# Nanobody variants against beta-phosphoglucomutase

The starting design is a nanobody (VHH) that sits against a mostly helical surface of beta-phosphoglucomutase from Chloroflexota.

Target sequence: MAIKAFIFDLDGVITDTVEYHFLSWKRVTDEEGIPFTREENEHLRGLSRREALNRILKGRPVDETVAQQWMTRKNDYYLAYVERFTSADRLPGVTETLETARDAGLRLAVASSSMNARLVLEKLDLLEMFAVVGDAYSVANTKPAPDVFIWAAGGLNVSVAEAVVFEDAEAGVEAALAAGCWTVGLGNAGVQRAHRVYAGLHEVQVSEILSQFATPQLTHE

Starting design: QVQLVESGGGLVQAGGSLRLSCAASGFRLRIFNIAWFRRAPGKEREFVAAIDSKDDSTFYTDSVKGRFTISRDHAKNTVSLQMNSLRPEDTAVYYCAATVGDDPRSGDYDYWGQGTRVTVSA

Backbone model:
């Protein structure tokens, strides 16, 4: 069976939002007197807002009403950065990869742990490139659970074995492998379990990806 | 390492010129408004110049208008302040700062550099 779909994570793959997530959490944690560092933020890559808060709290008890207020404030701070995004905030190679994949007849999806995925794609002028946008609202269990990638493949009407996932975070690579997708890791350490690793989309050639990944076609006879 | 770093300060005679540079590492300046502030000995920090992230519009305090020019280089991830016709009263430590806030005079900036000293001799 040939590859029929590409499924992209958003943060760190299509645009770089890691620093803005850090600044937003740092503002909340400073206001609340909780220690939080950039080094700690690296372990939050690919996680949902709730899972990130749980890691930041390190077992510190917080009333659910207060936790919701902190997550709302973090999101409000984050949106101030996103509001400034334009197509210039696409990572290198994103436009070329998406256009080449579309021209090759591939179905395209985003599968993100973010509740803001659609807004970010709108600011990047990319929302209409994707037939399916999976986000934290789409599934019960976020990365590293496989749910969002399975959901995205189903929305594209493809088998998970016909999809290639592009991820930059350990939790996302784990989710993609657990879903049964071909997995391309982008960037730094934490993605080494992926089937292939590149520095970023600027080093990816769509034709090479398609030739590297194939599944046997099932027959009924 | 995430930081802003100023450079280009030094000693110059009145009427001379200096070019200050502000370089970001570990993050992109593109979405930020960038401002230069200065602090003269014994005085409070004051706004000097800013460049808006949306359209590169520039703003200057009255005392430097026509003499200073702020500019941005997206490829190098830097902002520069060209300072011409320098006067002894321009003597200060110059800081660059970055924010998404709309008020360049606000003290609510995400990043601050450590500063670069400019001394203008009579």

Numbering is sequential along each chain rather than by an antibody scheme. All structures and outcomes here are computed predictions, and none has been confirmed by experiment.

In the binder's CDR1, I31 and F32 rest against target Y20 and Y81, while R30 forms a salt bridge with target D89. Target R84 meets all three binder loops, including through hydrogen bonds with N33 and S53 and a salt bridge with D102. In CDR3, D110 hydrogen-bonds to target Y81, and Y111 to target E19.

Each variant is built on and compared with the current lead, initially this design.

## 1. D110I

Problem: What happens when D110I makes a CDR3 aspartate hydrophobic?

Solution: D110I scores below the current lead and is dropped. Aspartate lies against target Y81 and hydrogen-bonds to it. Isoleucine cannot make that bond, a plausible cause, although the variant's placement is too uncertain to reveal its contacts.

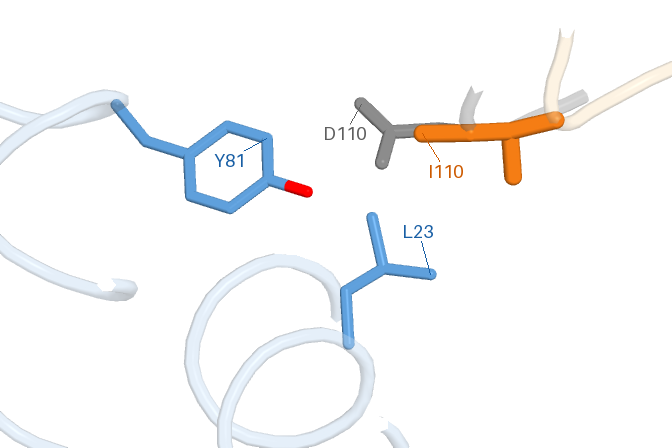
D110I near target L23 and Y81, with the old side chain gray, the new one orange and target residues blue. Dashes in these pictures mark polar contacts in a single prediction; some don't hold up in repeat predictions, and the text doesn't count them.

## 2. F27R

Problem: How does F27R, which replaces a CDR1 ring with a positive charge, fare?

Solution: F27R is predicted to be very harmful and is set aside. Phenylalanine only grazes target E19, yet with arginine the binder cannot be placed reliably. So slight a contact does not explain the loss.

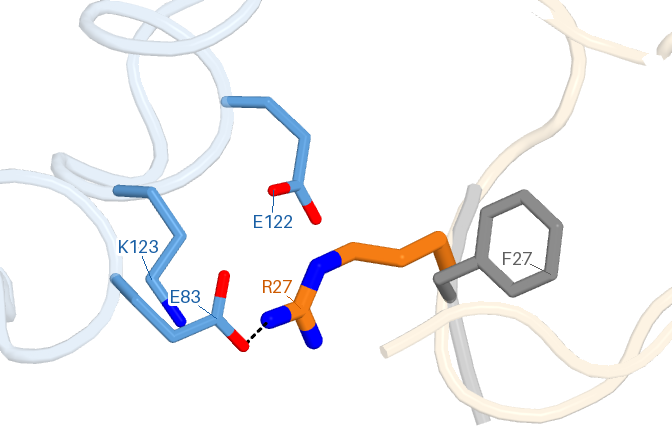
F27R with target E83, E122 and K123, the old binder overlaid on the new pose.

## 3. R30T and D110S

Problem: What follows when R30T in CDR1 and D110S in CDR3 exchange charges for small polar groups?

Solution: The pair scores far below the current lead, and neither substitution is kept. Binder R30 pairs with target D89, touches target A88 and hydrogen-bonds to the backbone of target R84. Threonine probably cannot reach as far, and serine may lose the bond to target Y81. The new pose is uncertain, and the two effects cannot be separated.

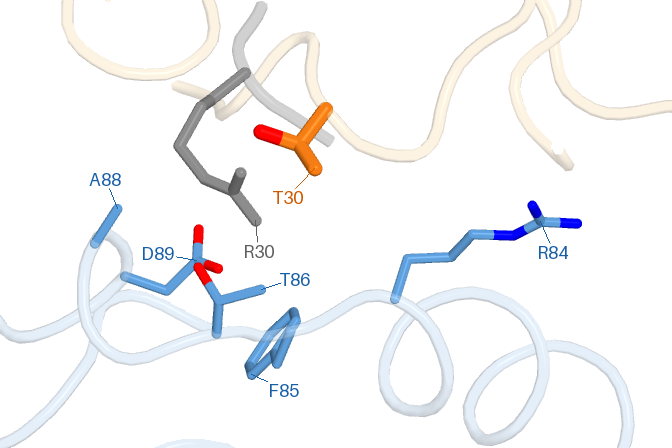
R30T beside target R84, F85, T86, A88 and D89.

## 4. I31V

Problem: Does removing one carbon from CDR1 with I31V matter?

Solution: I31V scores far below the current lead and is discarded. Isoleucine nestles among target Y20, Y81, R84 and F85, whereas the valine variant has no dependable placement. This largely aromatic pocket may need the extra carbon for close packing.

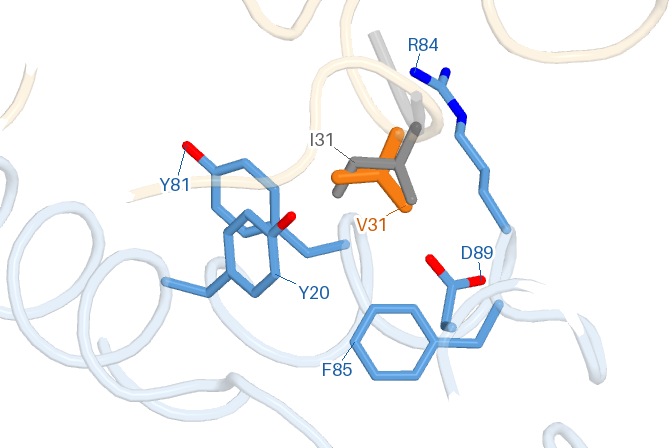
I31V among target Y20, Y81, R84, F85 and D89.

## 5. R30M and S53W

Problem: What is the effect of combining R30M in CDR1 with S53W in CDR2?

Solution: The combination is predicted to be very harmful, so the current lead stands. Methionine lacks the charge that pairs binder R30 with target D89. Tryptophan removes the hydroxyl that bonds binder S53 to target R84, and it may crowd that arginine. Either could be responsible, and no reliable pose emerges.

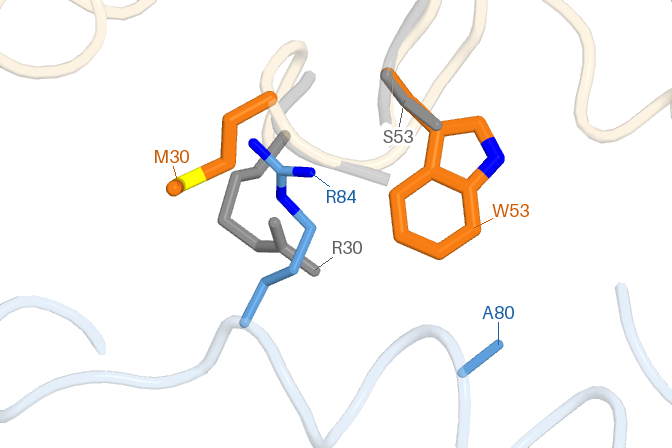
R30M and S53W with target A80 and R84, the old binder overlaid on the new pose.

## 6. D108R

Problem: How does reversing a CDR3 charge with D108R affect the design?

Solution: D108R scores far above the current lead and takes its place. Aspartate only brushes target R27, while arginine lies along it and forms a salt bridge with target D30. The longer reach appears to outweigh both the nearby positive charge of target R27 and the loss of binder D102's salt bridge to target R84.

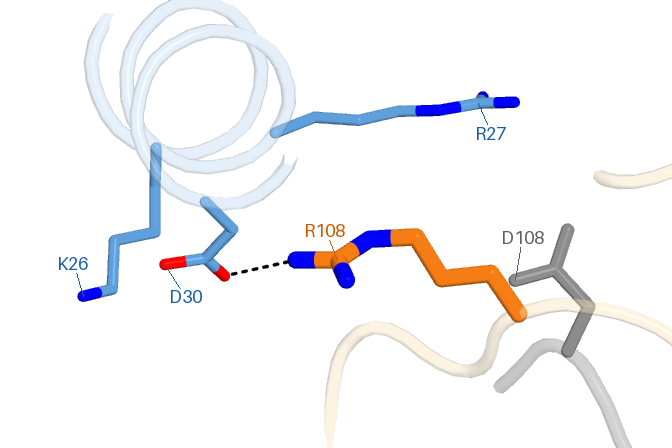
D108R beside target K26, R27 and D30.

## 7. S53G

Problem: What happens when S53G removes a CDR2 side chain?

Solution: S53G is predicted to be helpful and joins D108R in the current lead. Serine hydrogen-bonds to target R84, which glycine hardly contacts. The contacts do not explain the gain, though glycine might give the loop or the target arginine more room to settle.

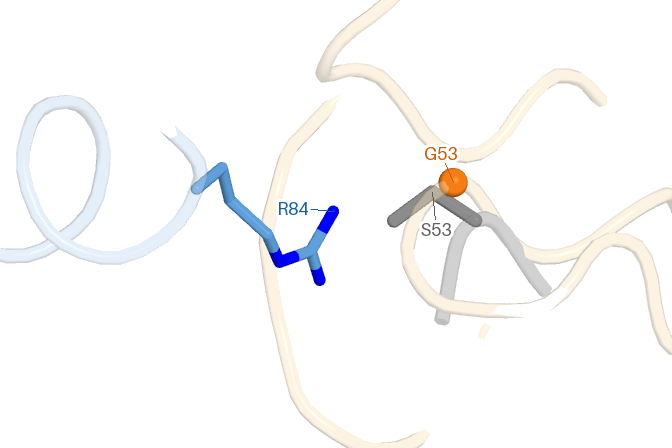
S53G next to target R84.

## 8. N33D and R108Y

Problem: How do N33D in CDR1 and R108Y in CDR3 fare together?

Solution: The variant scores above the current lead, and both substitutions carry forward. At binder position 33, a hydrogen bond to target R84 becomes a salt bridge. At 108, tyrosine keeps the contact with target R27 without bringing like charges together, and a hydrogen bond to target D30 replaces the salt bridge. Binder F32 also gains contact with target L23. Both substitutions look chemically suitable, but neither can be credited alone.

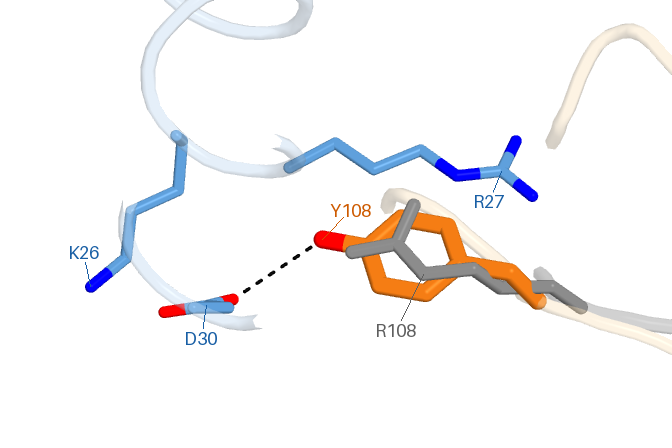
R108Y beside target K26, R27 and D30.

## 9. Y111N

Problem: What does Y111N do by trading a CDR3 ring for a short amide?

Solution: Y111N scores far below the current lead and is not kept. Tyrosine hydrogen-bonds to target E19 and rests on target L23. Asparagine only skims these and target R38, suggesting that polarity without reach is insufficient. A new contact between binder framework residue V2 and target E19 does not make up the difference.

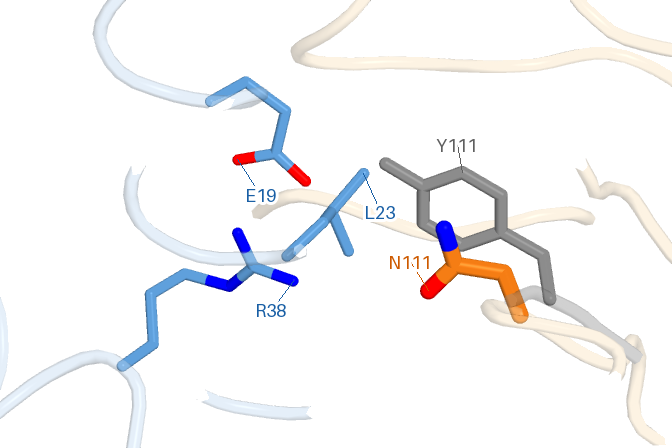
Y111N near target E19, L23 and R38.

## 10. F27M

Problem: How does a flexible hydrophobic side chain, introduced by F27M, suit CDR1?

Solution: F27M is predicted to be harmless but offers no clear gain, so phenylalanine stays. In the current lead, binder F27 has no consistent target contact. Methionine reaches target E19 and Y20, while binder V2 loses contact with target R38. Together with F27R, this suggests that hydrophobic character matters here, perhaps to support the loop.

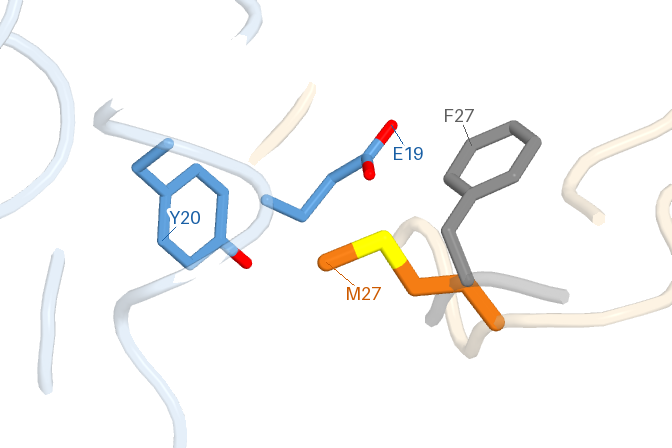
F27M beside target E19 and Y20.

## 11. R28P

Problem: What follows when R28P places a rigid proline in CDR1?

Solution: R28P scores about level with the current lead, which is retained. Arginine forms a salt bridge with target D89, whereas proline makes only glancing contact with target Y20. That bridge seems dispensable, possibly because binder R30 pairs with the same aspartate.

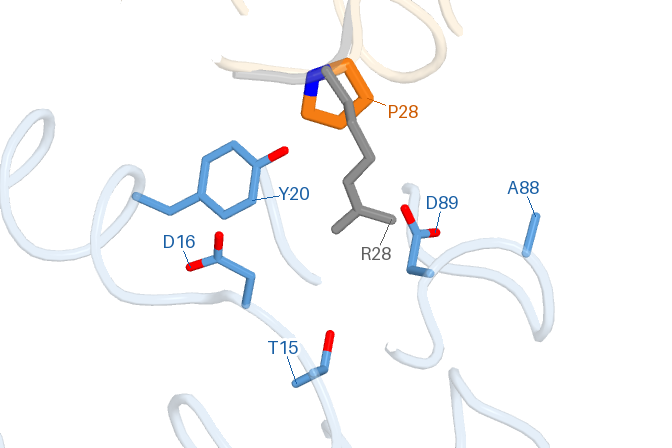
R28P with target T15, D16, Y20, A88 and D89.

## 12. I31R and D110Q

Problem: What is the outcome of pairing I31R in CDR1 with D110Q in CDR3?

Solution: The pair is predicted to be very harmful and is dropped. In the current lead, binder I31 fills the aromatic pocket and its backbone bonds to target R84, while binder D110 touches target L23 and bonds to target Y81. The variant cannot be positioned with confidence. Arginine may fit the pocket poorly and glutamine may misalign the bond, but their separate effects are unknown.

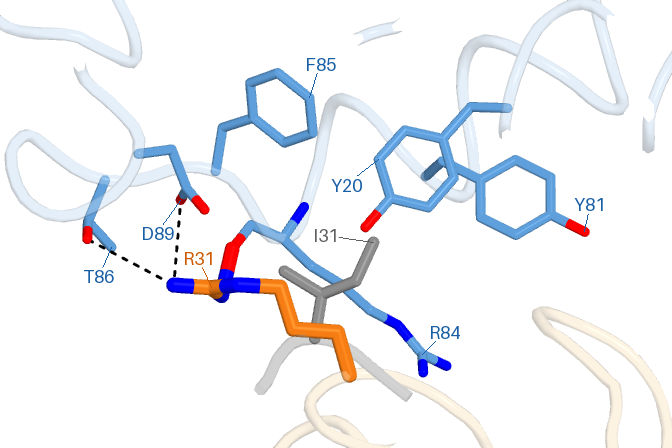
I31R among target Y20, Y81, R84, F85, T86 and D89.

## 13. R28K and D110F

Problem: How does the design respond to R28K in CDR1 with D110F in CDR3?

Solution: The variant scores far below the current lead and is set aside. Lysine loses the bridge to target D89 and only brushes target A88. Phenylalanine lies against target L23 and R27 but gives up the hydrogen bond to target Y81. Given R28P and D110I, position 110 is the likelier cause, though this variant does not isolate it.

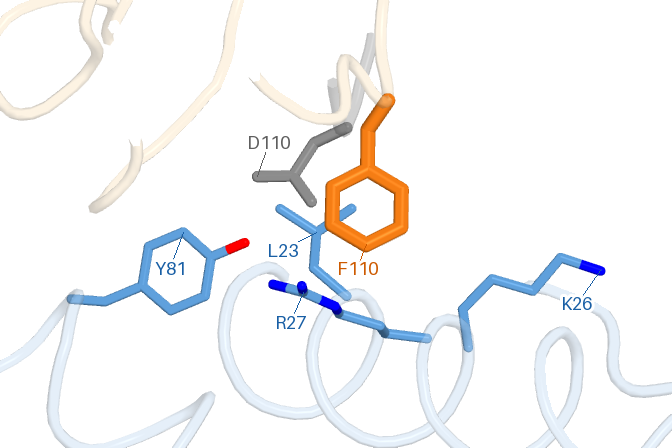
D110F near target L23, K26, R27 and Y81.

## 14. R28W

Problem: What does the large aromatic side chain of R28W do in CDR1?

Solution: R28W is predicted to be neutral, and the current lead keeps arginine. The salt bridge to target D89 disappears, and tryptophan scarcely meets target Y20. As with proline, the position appears tolerant of very different shapes.

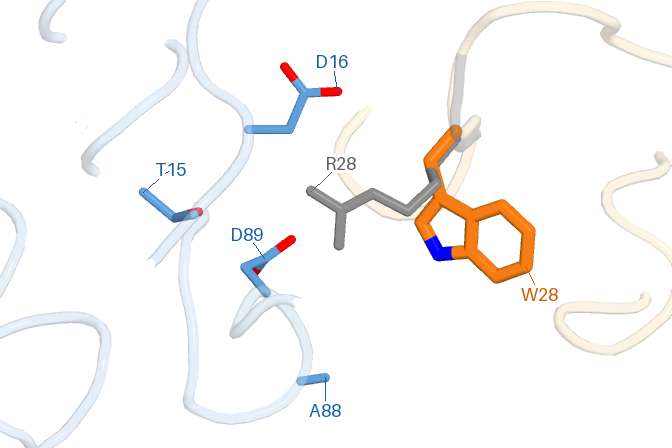
R28W with target T15, D16, A88 and D89.

## 15. I31N

Problem: How does I31N, a polar substitution of similar size in CDR1, compare?

Solution: I31N scores below the current lead and is not adopted. Asparagine hydrogen-bonds to target D89 and the backbone of target R84, but loses isoleucine's packing against target Y20, Y81, R84 and F85. The new bonds apparently do not repay that hydrophobic contact.

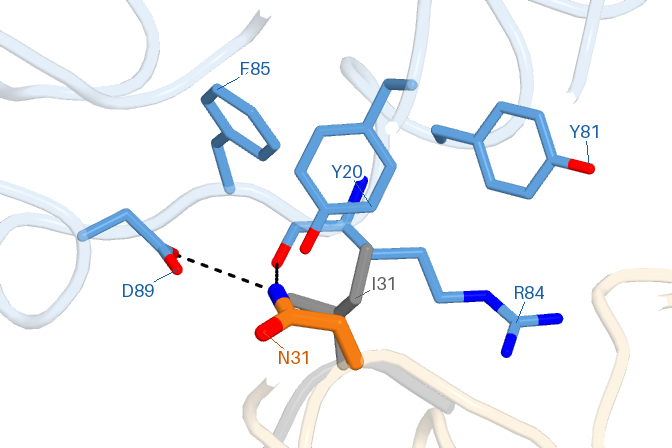
I31N among target Y20, Y81, R84, F85 and D89.

## What this target wants from a binder

The best design overall is variant 8, which differs from the start by N33D, S53G and D108Y. It scores far above the starting design, and its interface is predicted with confidence.

Final design: QVQLVESGGGLVQAGGSLRLSCAASGFRLRIFDIAWFRRAPGKEREFVAAIDGKDDSTFYTDSVKGRFTISRDHAKNTVSLQMNSLRPEDTAVYYCAATVGDDPRSGYYDYWGQGTRVTVSA

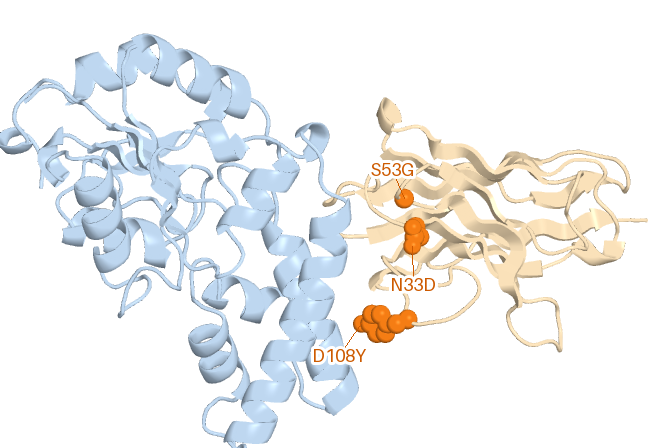
The final complex, with the target pale blue, the binder pale orange and side chains that differ from the start as orange spheres.

The predictions favor a hydrophobic center, with binder I31, F32 and V100 gathered around target Y81. Isoleucine is preferred at 31 over both valine and asparagine. Around this center, they favor binder D110 bonding to target Y81 and binder Y111 spanning target E19 and L23. Binder position 108 does best with a long side chain that lies along target R27 and offers a polar group to target D30.

Near target R84, the favored binder has glycine at 53, aspartate at 33 and arginine at 30, although the last two positions are varied only alongside other substitutions. Binder position 28 tolerates proline or tryptophan, and 27 accepts methionine.

The predictions argue against placing arginine at binder position 27, shrinking I31 or making it polar, making D110 hydrophobic, and replacing Y111 with a short amide.